# Designing a nanobody against a bacterial mRNA interferase

Target, a bacterial mRNA interferase: MVKEFEVYLVNLDPTVGLEIKKTRPCVVLSSAEMNSVLGTVIIAPMTTTLRGYPSRLEIRFQSKFCEICLDQIRAVDESRLSKNSLGRLKQEDIDEVKDTMVEMFKL

Starting nanobody, numbered sequentially along its chain: QLQLVESGGGLVQAGGSLRLSCTASGSVSQMGWFRQGPGKEREFVAVIHVAVGKTYYVDSVKGRFTISRDNAKNTLYLQMNSLKSEDTAVYYCAADRVDDALFRYWGKGTRVTVSS

Modelled complex:
């Protein structure tokens, strides 16, 4: 079962243009309930390149600096995800993701 | 095949100082220090993002340890001041390249022993 705010390696290819590509860590944003029913998941890619954009949340995950790229949220088939999770975000980072999404979508 | 070579470990008295070095054989995105004390799991010590220079430290070493880097020599340092017996460990250098999921490359370690 794929749970929200867990990080998986996700194959993002094929892509075009400025879409974040390759196999990389991505955080699951959609709820476990939704994921179990739909067979797709909504994810945000993570990058070790620190750009500082307002839509990109800087965190530390597994001891490394990275950004969660909320500007490139996408739905993917669950078969694109690695079998095992790399871990869950810390609660403080989860809260910041939620706050950033509220601001981005003017909710 | 990125290689990481640590040096600078040794025996030091409590309250003393020691500087560790780690030279990387190629391009790196982030570098860090980890340590493993007797009977303990390996733990994070400090990390530096090479491109932007941001640093982060585990709470137990803040104010005592400083991570830094000489870009020309592709060398990472850990300056350790006010050493305590609980700092006794094998210290490992770690590195990644751009967008690696984990620290992929590790040195063999350098031993630091802090005596009272």
């Amino acid at each position: 079962m794929v749970k929200e705010f867990e990080v998986y390696l996700v194959n993002l290819d094929p892509t075009v243009g400025l879409e974040i590509k390759k196999t990389r860590p991505c955080v699951v944003l959609s709820s476990a309930e939704m994921n179990s029913v739909l067979g797709t998941v909504i994810i945000a890619p993570m990058t070790t390149t620190l750009r500082g954009y307002p839509s990109r949340l800087e965190i530390r995950f597994q001891s490394k600096f990275c950004e969660i790229c909320l500007d490139q949220i996408r739905a993917v088939d669950e078969s694109r995800l690695s079998k095992n999770s790399l871990g869950r975000l810390k609660q403080e980072d989860i809260d910041e993701v939620k706050d950033t999404m509220v601001e981005m979508f003017k909710l | 095949q990125l290689q990481l070579v640590e040096s600078g470990g040794g025996l030091v008295q409590a309250g003393g100082s020691l500087r560790l070095s780690c030279t990387a054989s190629g391009s790196v995105s982030q570098m860090g220090w980890f340590r493993q004390g007797p009977g303990k799991e390996r733990e994070f010590v400090a990390v530096i993002h090479v491109a932007v220079g941001k640093t982060y430290y585990v709470d137990s070493v803040k104010g005592r340890f400083t991570i830094s880097r000489d870009n020309a020599k592709n060398t990472l340092y850990l300056q350790m001041n006010s050493l305590k017996s609980e700092d006794t460990a094998v210290y490992y250098c770690a590195a990644d390249r751009v967008d690696d999921a984990l620290f992929r490359y590790w040195g063999k370690g350098t031993r630091v022993t802090v005596s009272s």

All structures and binding outcomes described here were predicted by computation rather than measured.

## Trial 1: V52T/K54P/L102N

For V52T/K54P/L102N, the predicted result was a large loss of binding relative to the starting design. In the binder's second complementarity-determining region (CDR2), Lys54 had formed a salt bridge with target Glu58 and lain against target Phe65. Proline removed that charge and constrained the backbone, a plausible cost, but no reliable complex emerged and the three mutations could not be separated. The starting sequence remained the working design.

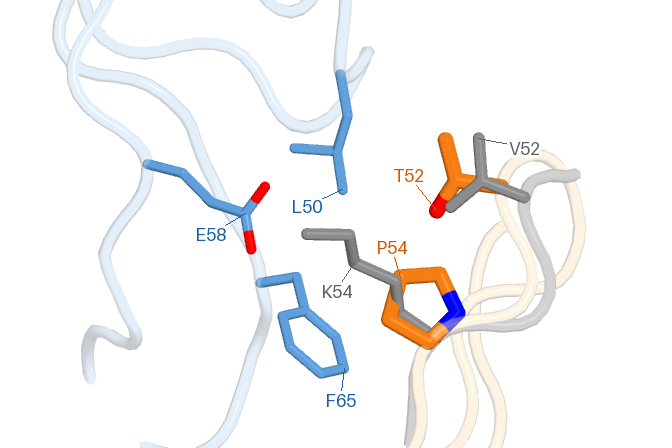
K54P and V52T laid onto the earlier pose near target Leu50, Glu58 and Phe65, with old side chains gray, new ones orange and target residues blue. Each close-up shows one of several predicted models, with close polar atoms joined by dashes; the discussion ignores those that don't recur across predictions.

## Trial 2: A101P

The mutation A101P left predicted binding about unchanged. In CDR3, proline settled against target Leu9 and Pro25, which alanine had only grazed. The extra nonpolar contact brought no evident benefit, and alanine was retained.

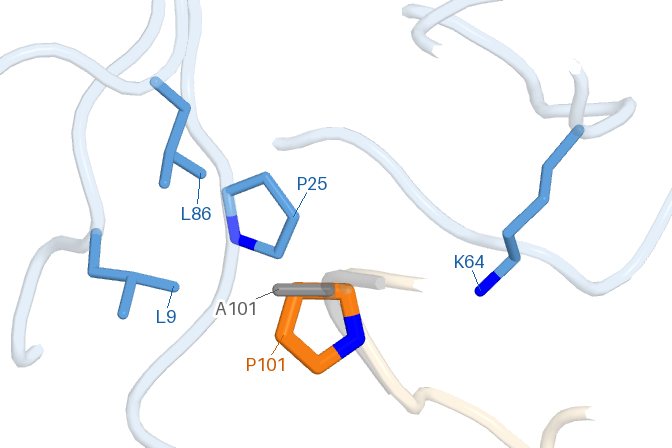
A101P with target Leu9, Pro25, Lys64 and Leu86.

## Trial 3: S29H/Q30N/L102H

Set against the working design, S29H/Q30N/L102H was superior in modelled binding. In CDR1, His29 reached target Thr48 and Thr49 and hydrogen-bonded to the side chain and backbone of Thr48, which serine had scarcely touched. Binder Asn30 preserved glutamine's contacts with target Lys64 and Phe65, while binder His102 added a hydrogen bond to target Gln62.

Elsewhere, binder Val52 closed onto target Leu50, and binder Tyr56 gained a hydrogen bond to target Arg60. The added polar contacts probably helped, although no single mutation could be credited. All three were carried forward.

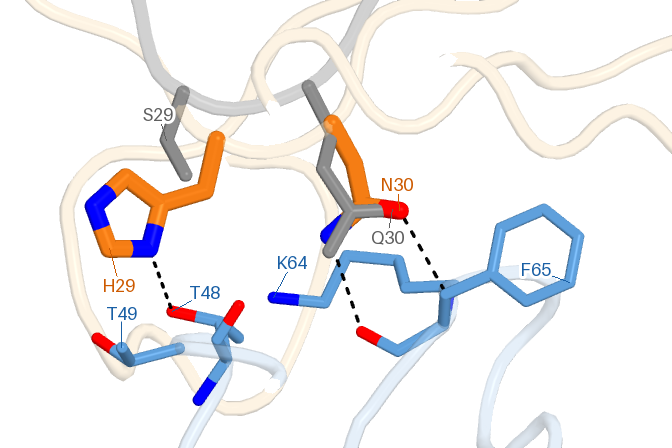
Q30N and S29H with target Thr48, Thr49, Lys64 and Phe65.

## Trial 4: D100N

Once D100N was made, the binder was expected to grip more loosely than the working design. Both residues bonded to target Lys64 through the CDR3 backbone, so the contacts did not explain the loss. Aspartate, which was kept, may have offered a favorable charge near that lysine.

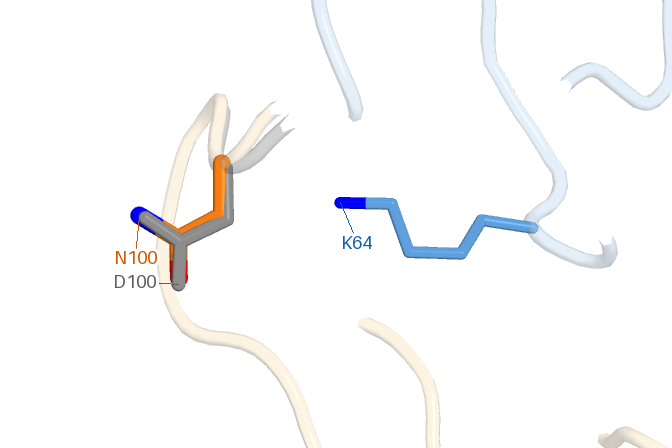
D100N with target Lys64.

## Trial 5: N30L/D96Y/R97S

Computed binding for N30L/D96Y/R97S showed a large loss, and the variant was set aside without a dependable pose. Binder Asn30 had hydrogen-bonded to the backbone of target Phe65, and Asp96 in CDR3 had formed a salt bridge with target Lys64. Leucine offered no polar group and tyrosine no negative charge, so either could have contributed, as could the loss of binder Arg97.

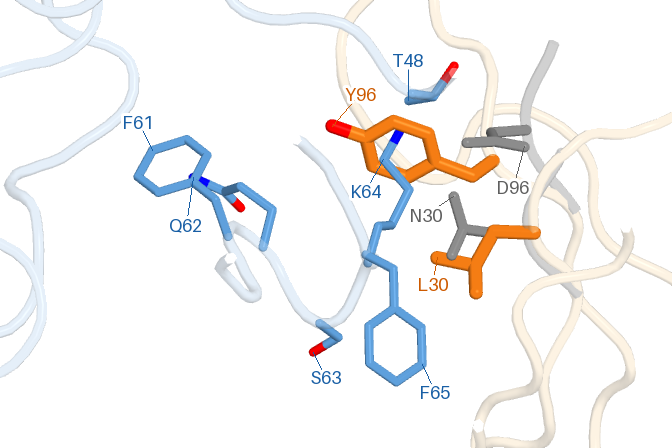
D96Y and N30L laid onto the earlier pose, with target Thr48 and Phe61 through Phe65.

## Trial 6: H29S/H49N/H102L

The mutations H29S/H49N/H102L greatly weakened predicted binding and were discarded. Binder Ser29 kept a hydrogen bond to target Thr48, but neither it nor Asn49 in CDR2 bonded to that residue's backbone as the histidines had. Binder Leu102 also gave up the hydrogen bond to target Gln62. The shorter side chains at 29 and 49 apparently held the target's Thr48 loop less well.

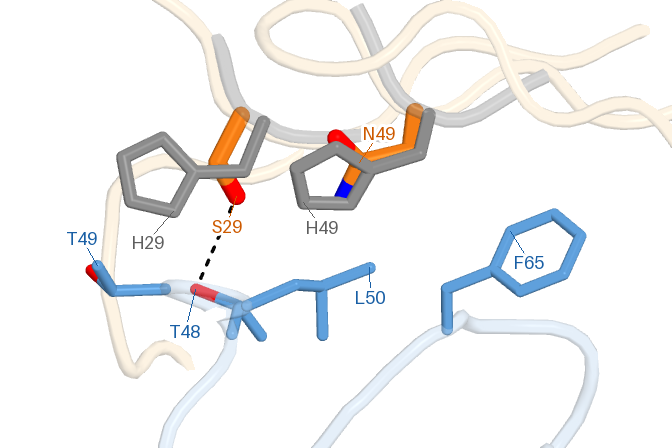
H49N and H29S with target Thr48, Thr49, Leu50 and Phe65.

## Trial 7: F103Y

Compared with the working design, F103Y was inferior in predicted binding. The CDR3 ring still lay against target Ser63 and Lys64, and tyrosine added a hydrogen bond to the Ser63 backbone. However, binder His29 lost its bond to the target Thr48 backbone, and binder Asn30 and His102 lost packing contacts. These losses may have outweighed the new bond, and phenylalanine stayed.

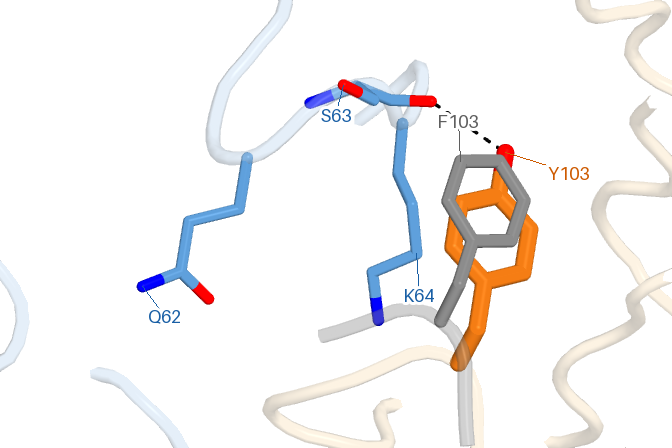
F103Y with target Gln62, Ser63 and Lys64.

## Trial 8: V98I/D100E/H102P

With V98I/D100E/H102P, the binder was predicted to hold the target far more loosely, and the mutations were dropped. Proline removed the histidine that had bonded to target Gln62, while glutamate lengthened the acidic side chain near target Lys64. CDR3 may have been distorted, but no trustworthy complex was available to show it.

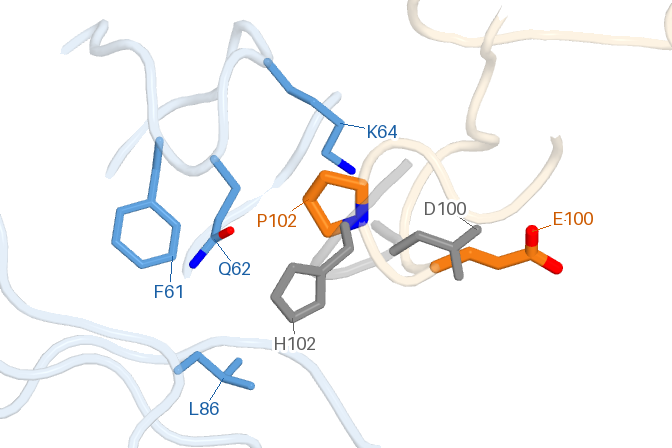
H102P and D100E laid onto the earlier pose, with target Phe61, Gln62, Lys64 and Leu86.

## Trial 9: V98P/F103Y

For V98P/F103Y, the computed result was a gain in binding, and both mutations entered the working design. Binder Tyr103 again bonded to the backbone of target Ser63, whereas binder Pro98, like valine, only brushed target Thr48. Because F103Y alone had lost ground in the same background, proline made the difference, perhaps by stiffening CDR3 in a shape that suited tyrosine. Its effect without tyrosine was not tested.

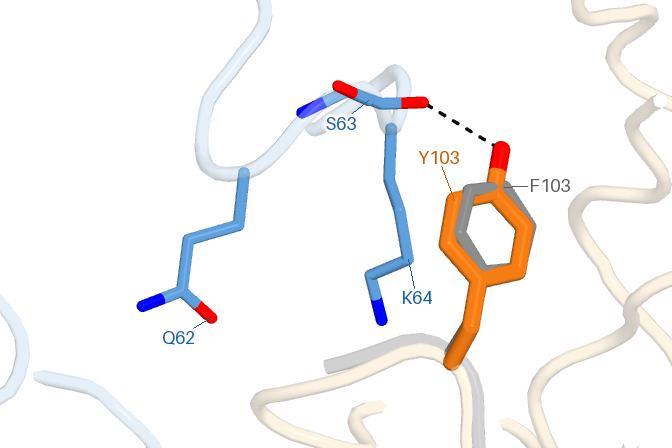
F103Y with target Gln62, Ser63 and Lys64.

## Trial 10: H102G

The mutation H102G improved predicted binding and was carried forward. Histidine had by now only rested against target Gln62, whereas glycine made backbone hydrogen bonds to target Gln62 and Lys64. Phe34 in the binder's framework also gained contact with target Ser63. Removing the side chain probably let the CDR3 main chain approach or turn toward its partners.

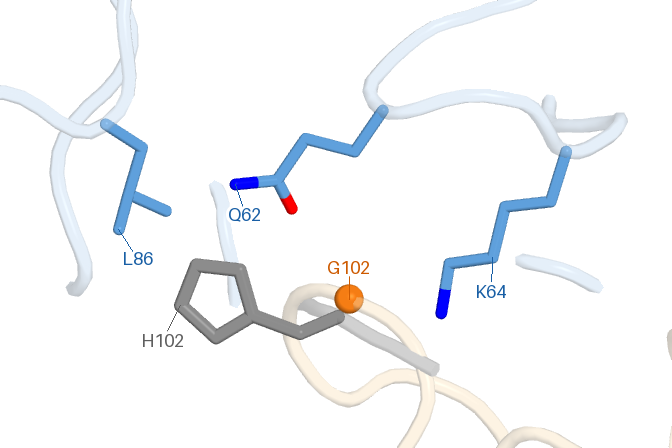
H102G with target Gln62, Lys64 and Leu86.

## Trial 11: A101P/G102P/R104G

Set against the working design, A101P/G102P/R104G was far inferior in modelled binding and was not kept. Binder Pro102 lost both of glycine's backbone bonds, consistent with proline's restricted geometry and missing amide hydrogen. A new backbone bond from binder Pro101 to target Lys64 evidently did not compensate. Binder position 104 made no stable contact before or after.

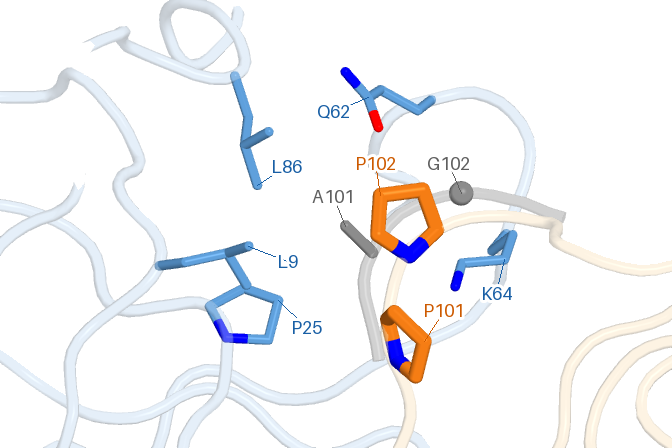
A101P and G102P with target Leu9, Pro25, Gln62, Lys64 and Leu86.

## Trial 12: D96N/D99F/Y103F

Once D96N/D99F/Y103F was made, the expected grip was far looser, with no reliable pose. Binder Asp99 had formed a salt bridge with target Arg24 and hydrogen bonds with target Thr47 and Thr48, a network that a phenyl ring could not reproduce. The other mutations removed the charge facing target Lys64 and the hydroxyl facing target Ser63. Any of these could have mattered, and none was adopted.

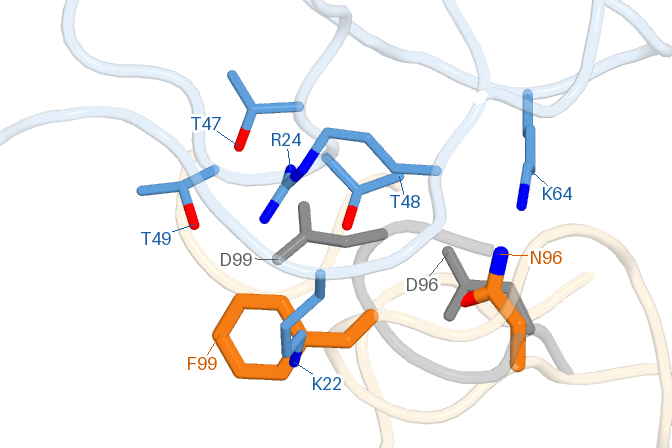
D99F and D96N laid onto the earlier pose, with target Lys22, Arg24, Thr47, Thr48, Thr49 and Lys64.

## Trial 13: D100Y/G102F

Predicted binding for D100Y/G102F showed a large loss, so the working design stood. Binder Tyr100 kept the backbone bond to target Lys64 but lacked aspartate's charge. Binder Phe102 lay against target Gln62 and Leu86 in place of glycine's two backbone bonds, suggesting that bulk was a poor substitute for them.

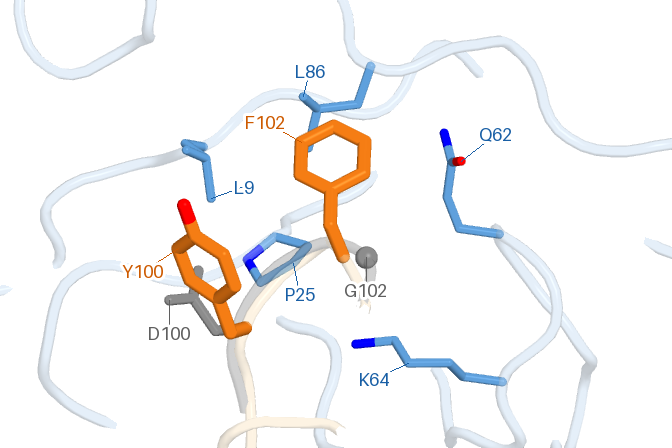
G102F and D100Y with target Leu9, Pro25, Gln62, Lys64 and Leu86.

## Trial 14: A101P

The mutation A101P again left computed binding about unchanged and was not adopted. Proline kept alanine's contact with target Leu86 and added target Leu9 and Pro25. Its tolerance here suggested that the loss in trial 11 required G102P, R104G or both.

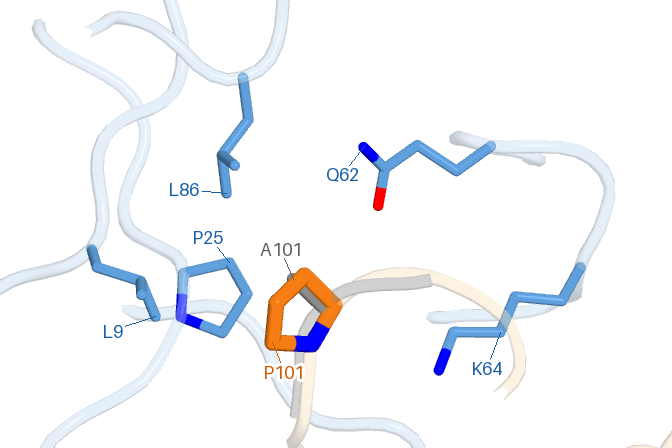
A101P with target Leu9, Pro25, Gln62, Lys64 and Leu86.

## Trial 15: N30E/D99N

Compared with the working design, N30E/D99N was far inferior in predicted binding and was discarded without a credible pose. Binder Asn99 preserved aspartate's shape but not the charge that had paired with target Arg24. Binder Glu30 put a longer, charged side chain where an amide had bonded to the target Phe65 backbone. Either change could have been responsible.

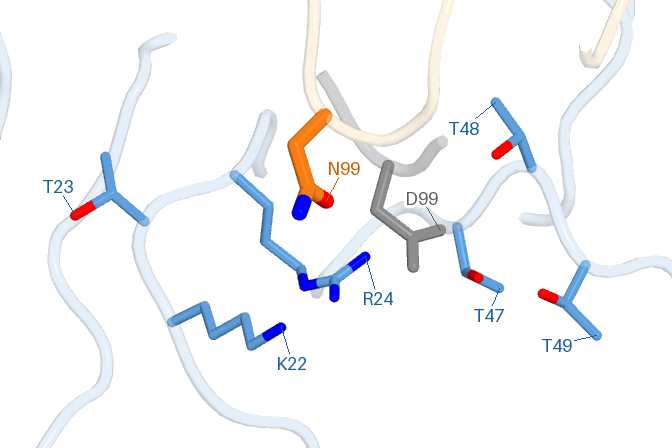
D99N with target Lys22, Thr23, Arg24, Thr47, Thr48 and Thr49.

## Trial 16: D96S

With D96S, the binder was predicted to grip more loosely, and aspartate was retained. Serine still touched target Lys64, but a hydrogen bond replaced the salt bridge, and binder Asn30, Phe34 and Val52 lost packing contacts. This single mutation suggested that the lysine was better served by a charged partner than by a merely polar one.

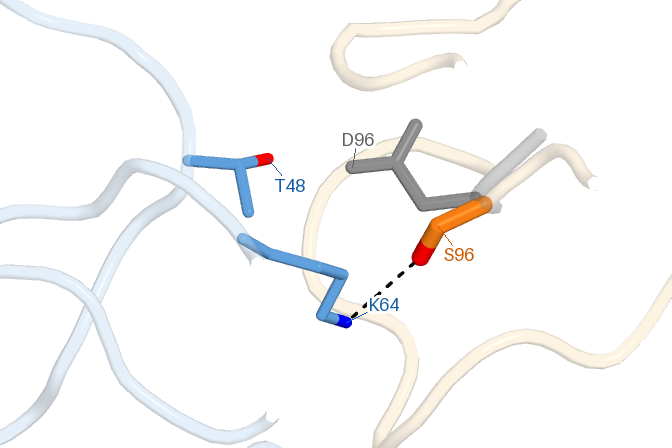
D96S with target Thr48 and Lys64.

## Trial 17: V47G/T55S/R97Y

For V47G/T55S/R97Y, the modelled result was a large loss of binding, and the variant was dropped. Binder Val47, just before CDR2, had rested against target Lys64 and Phe65, while binder Thr55 and Arg97 made only glancing contacts. Glycine may have left a cavity or loosened the strand, although no reliable complex was obtained to support this.

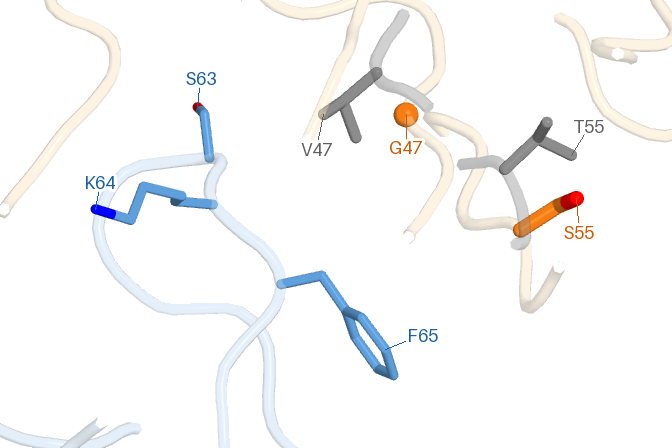
V47G and T55S with target Ser63, Lys64 and Phe65.

## Trial 18: V28A/H29S/G102L

The mutations V28A/H29S/G102L greatly weakened predicted binding and were not kept. Binder Leu102 reached target Leu9 but forfeited glycine's backbone bonds, and binder Ser29 retained only a hydrogen bond to target Thr48. Binder Asp99 also lost part of its network, while position 28 had no lasting contact either way. The damage seemed to involve both CDR1 and CDR3.

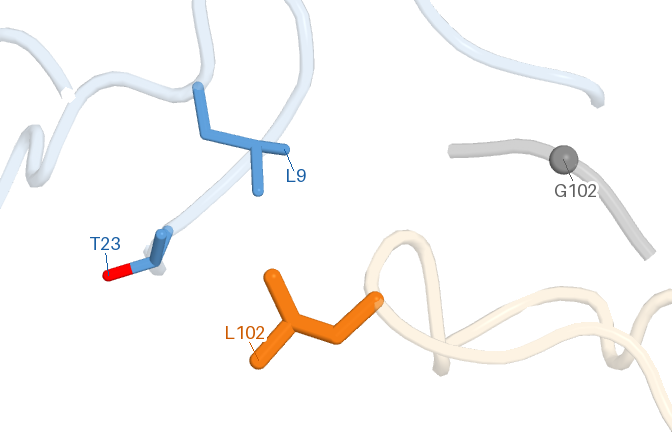
G102L with target Leu9 and Thr23, the old binder laid onto the new pose.

## Trial 19: H49S

Set against the working design, H49S was inferior in computed binding. Serine still touched target Phe65 but lost the contact with target Leu50 and the bond to the target Thr48 backbone. Histidine, which stayed, apparently had the reach and polarity to bridge all three.

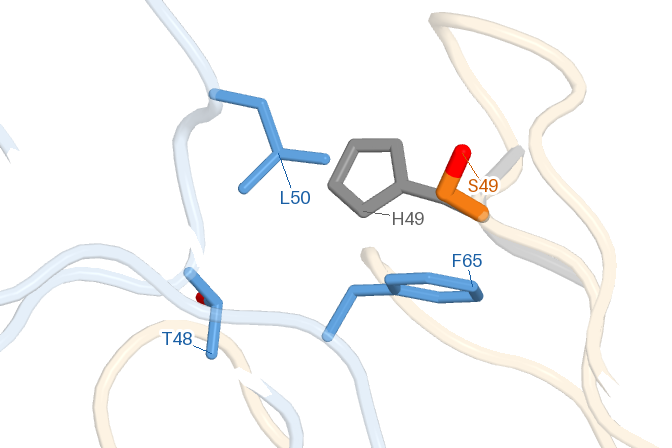
H49S with target Thr48, Leu50 and Phe65.

## The final design and what the target favored

The best design combined S29H/Q30N/V98P/H102G/F103Y, from trials 3, 9 and 10. It was predicted to bind far better than the starting nanobody, with a confidently modelled interface.

Final sequence: QLQLVESGGGLVQAGGSLRLSCTASGSVHNMGWFRQGPGKEREFVAVIHVAVGKTYYVDSVKGRFTISRDNAKNTLYLQMNSLKSEDTAVYYCAADRPDDAGYRYWGKGTRVTVSS

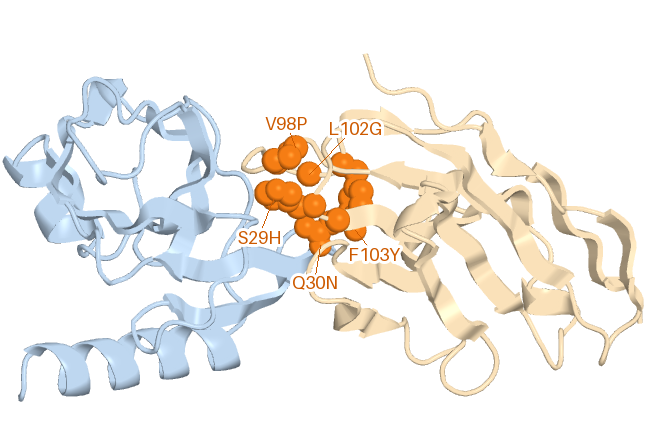
The final complex, with the target pale blue, the binder pale orange and side chains that differ from the start as orange spheres.

The predictions favored an acidic CDR3 facing the target's basic residues: binder Asp96 against target Lys64, binder Asp99 against target Arg24, Thr47 and Thr48, and aspartate at binder position 100. They also favored glycine at 102, whose backbone bonded to the target, and the binder's Tyr103 when accompanied by Pro98. Position 101 accepted alanine or proline.

Outside CDR3, the preferred binder held the target's Thr48 loop with histidines at 29 and 49. It surrounded target Phe65 with an amide at 30, valine at 47, lysine at 54 and tyrosine at 56, the last two also engaging target Glu58 and Arg60. Of these positions only 49 was tested alone, so support for the others rested on contacts or combined mutations.

The predictions argued against removing the CDR3 negative charges, shortening those histidines, or putting proline or a bulky residue at 102. Added nonpolar contact near target Leu9 and Pro25 brought no evident gain, and the favored designs preserved salt bridges and backbone hydrogen bonds.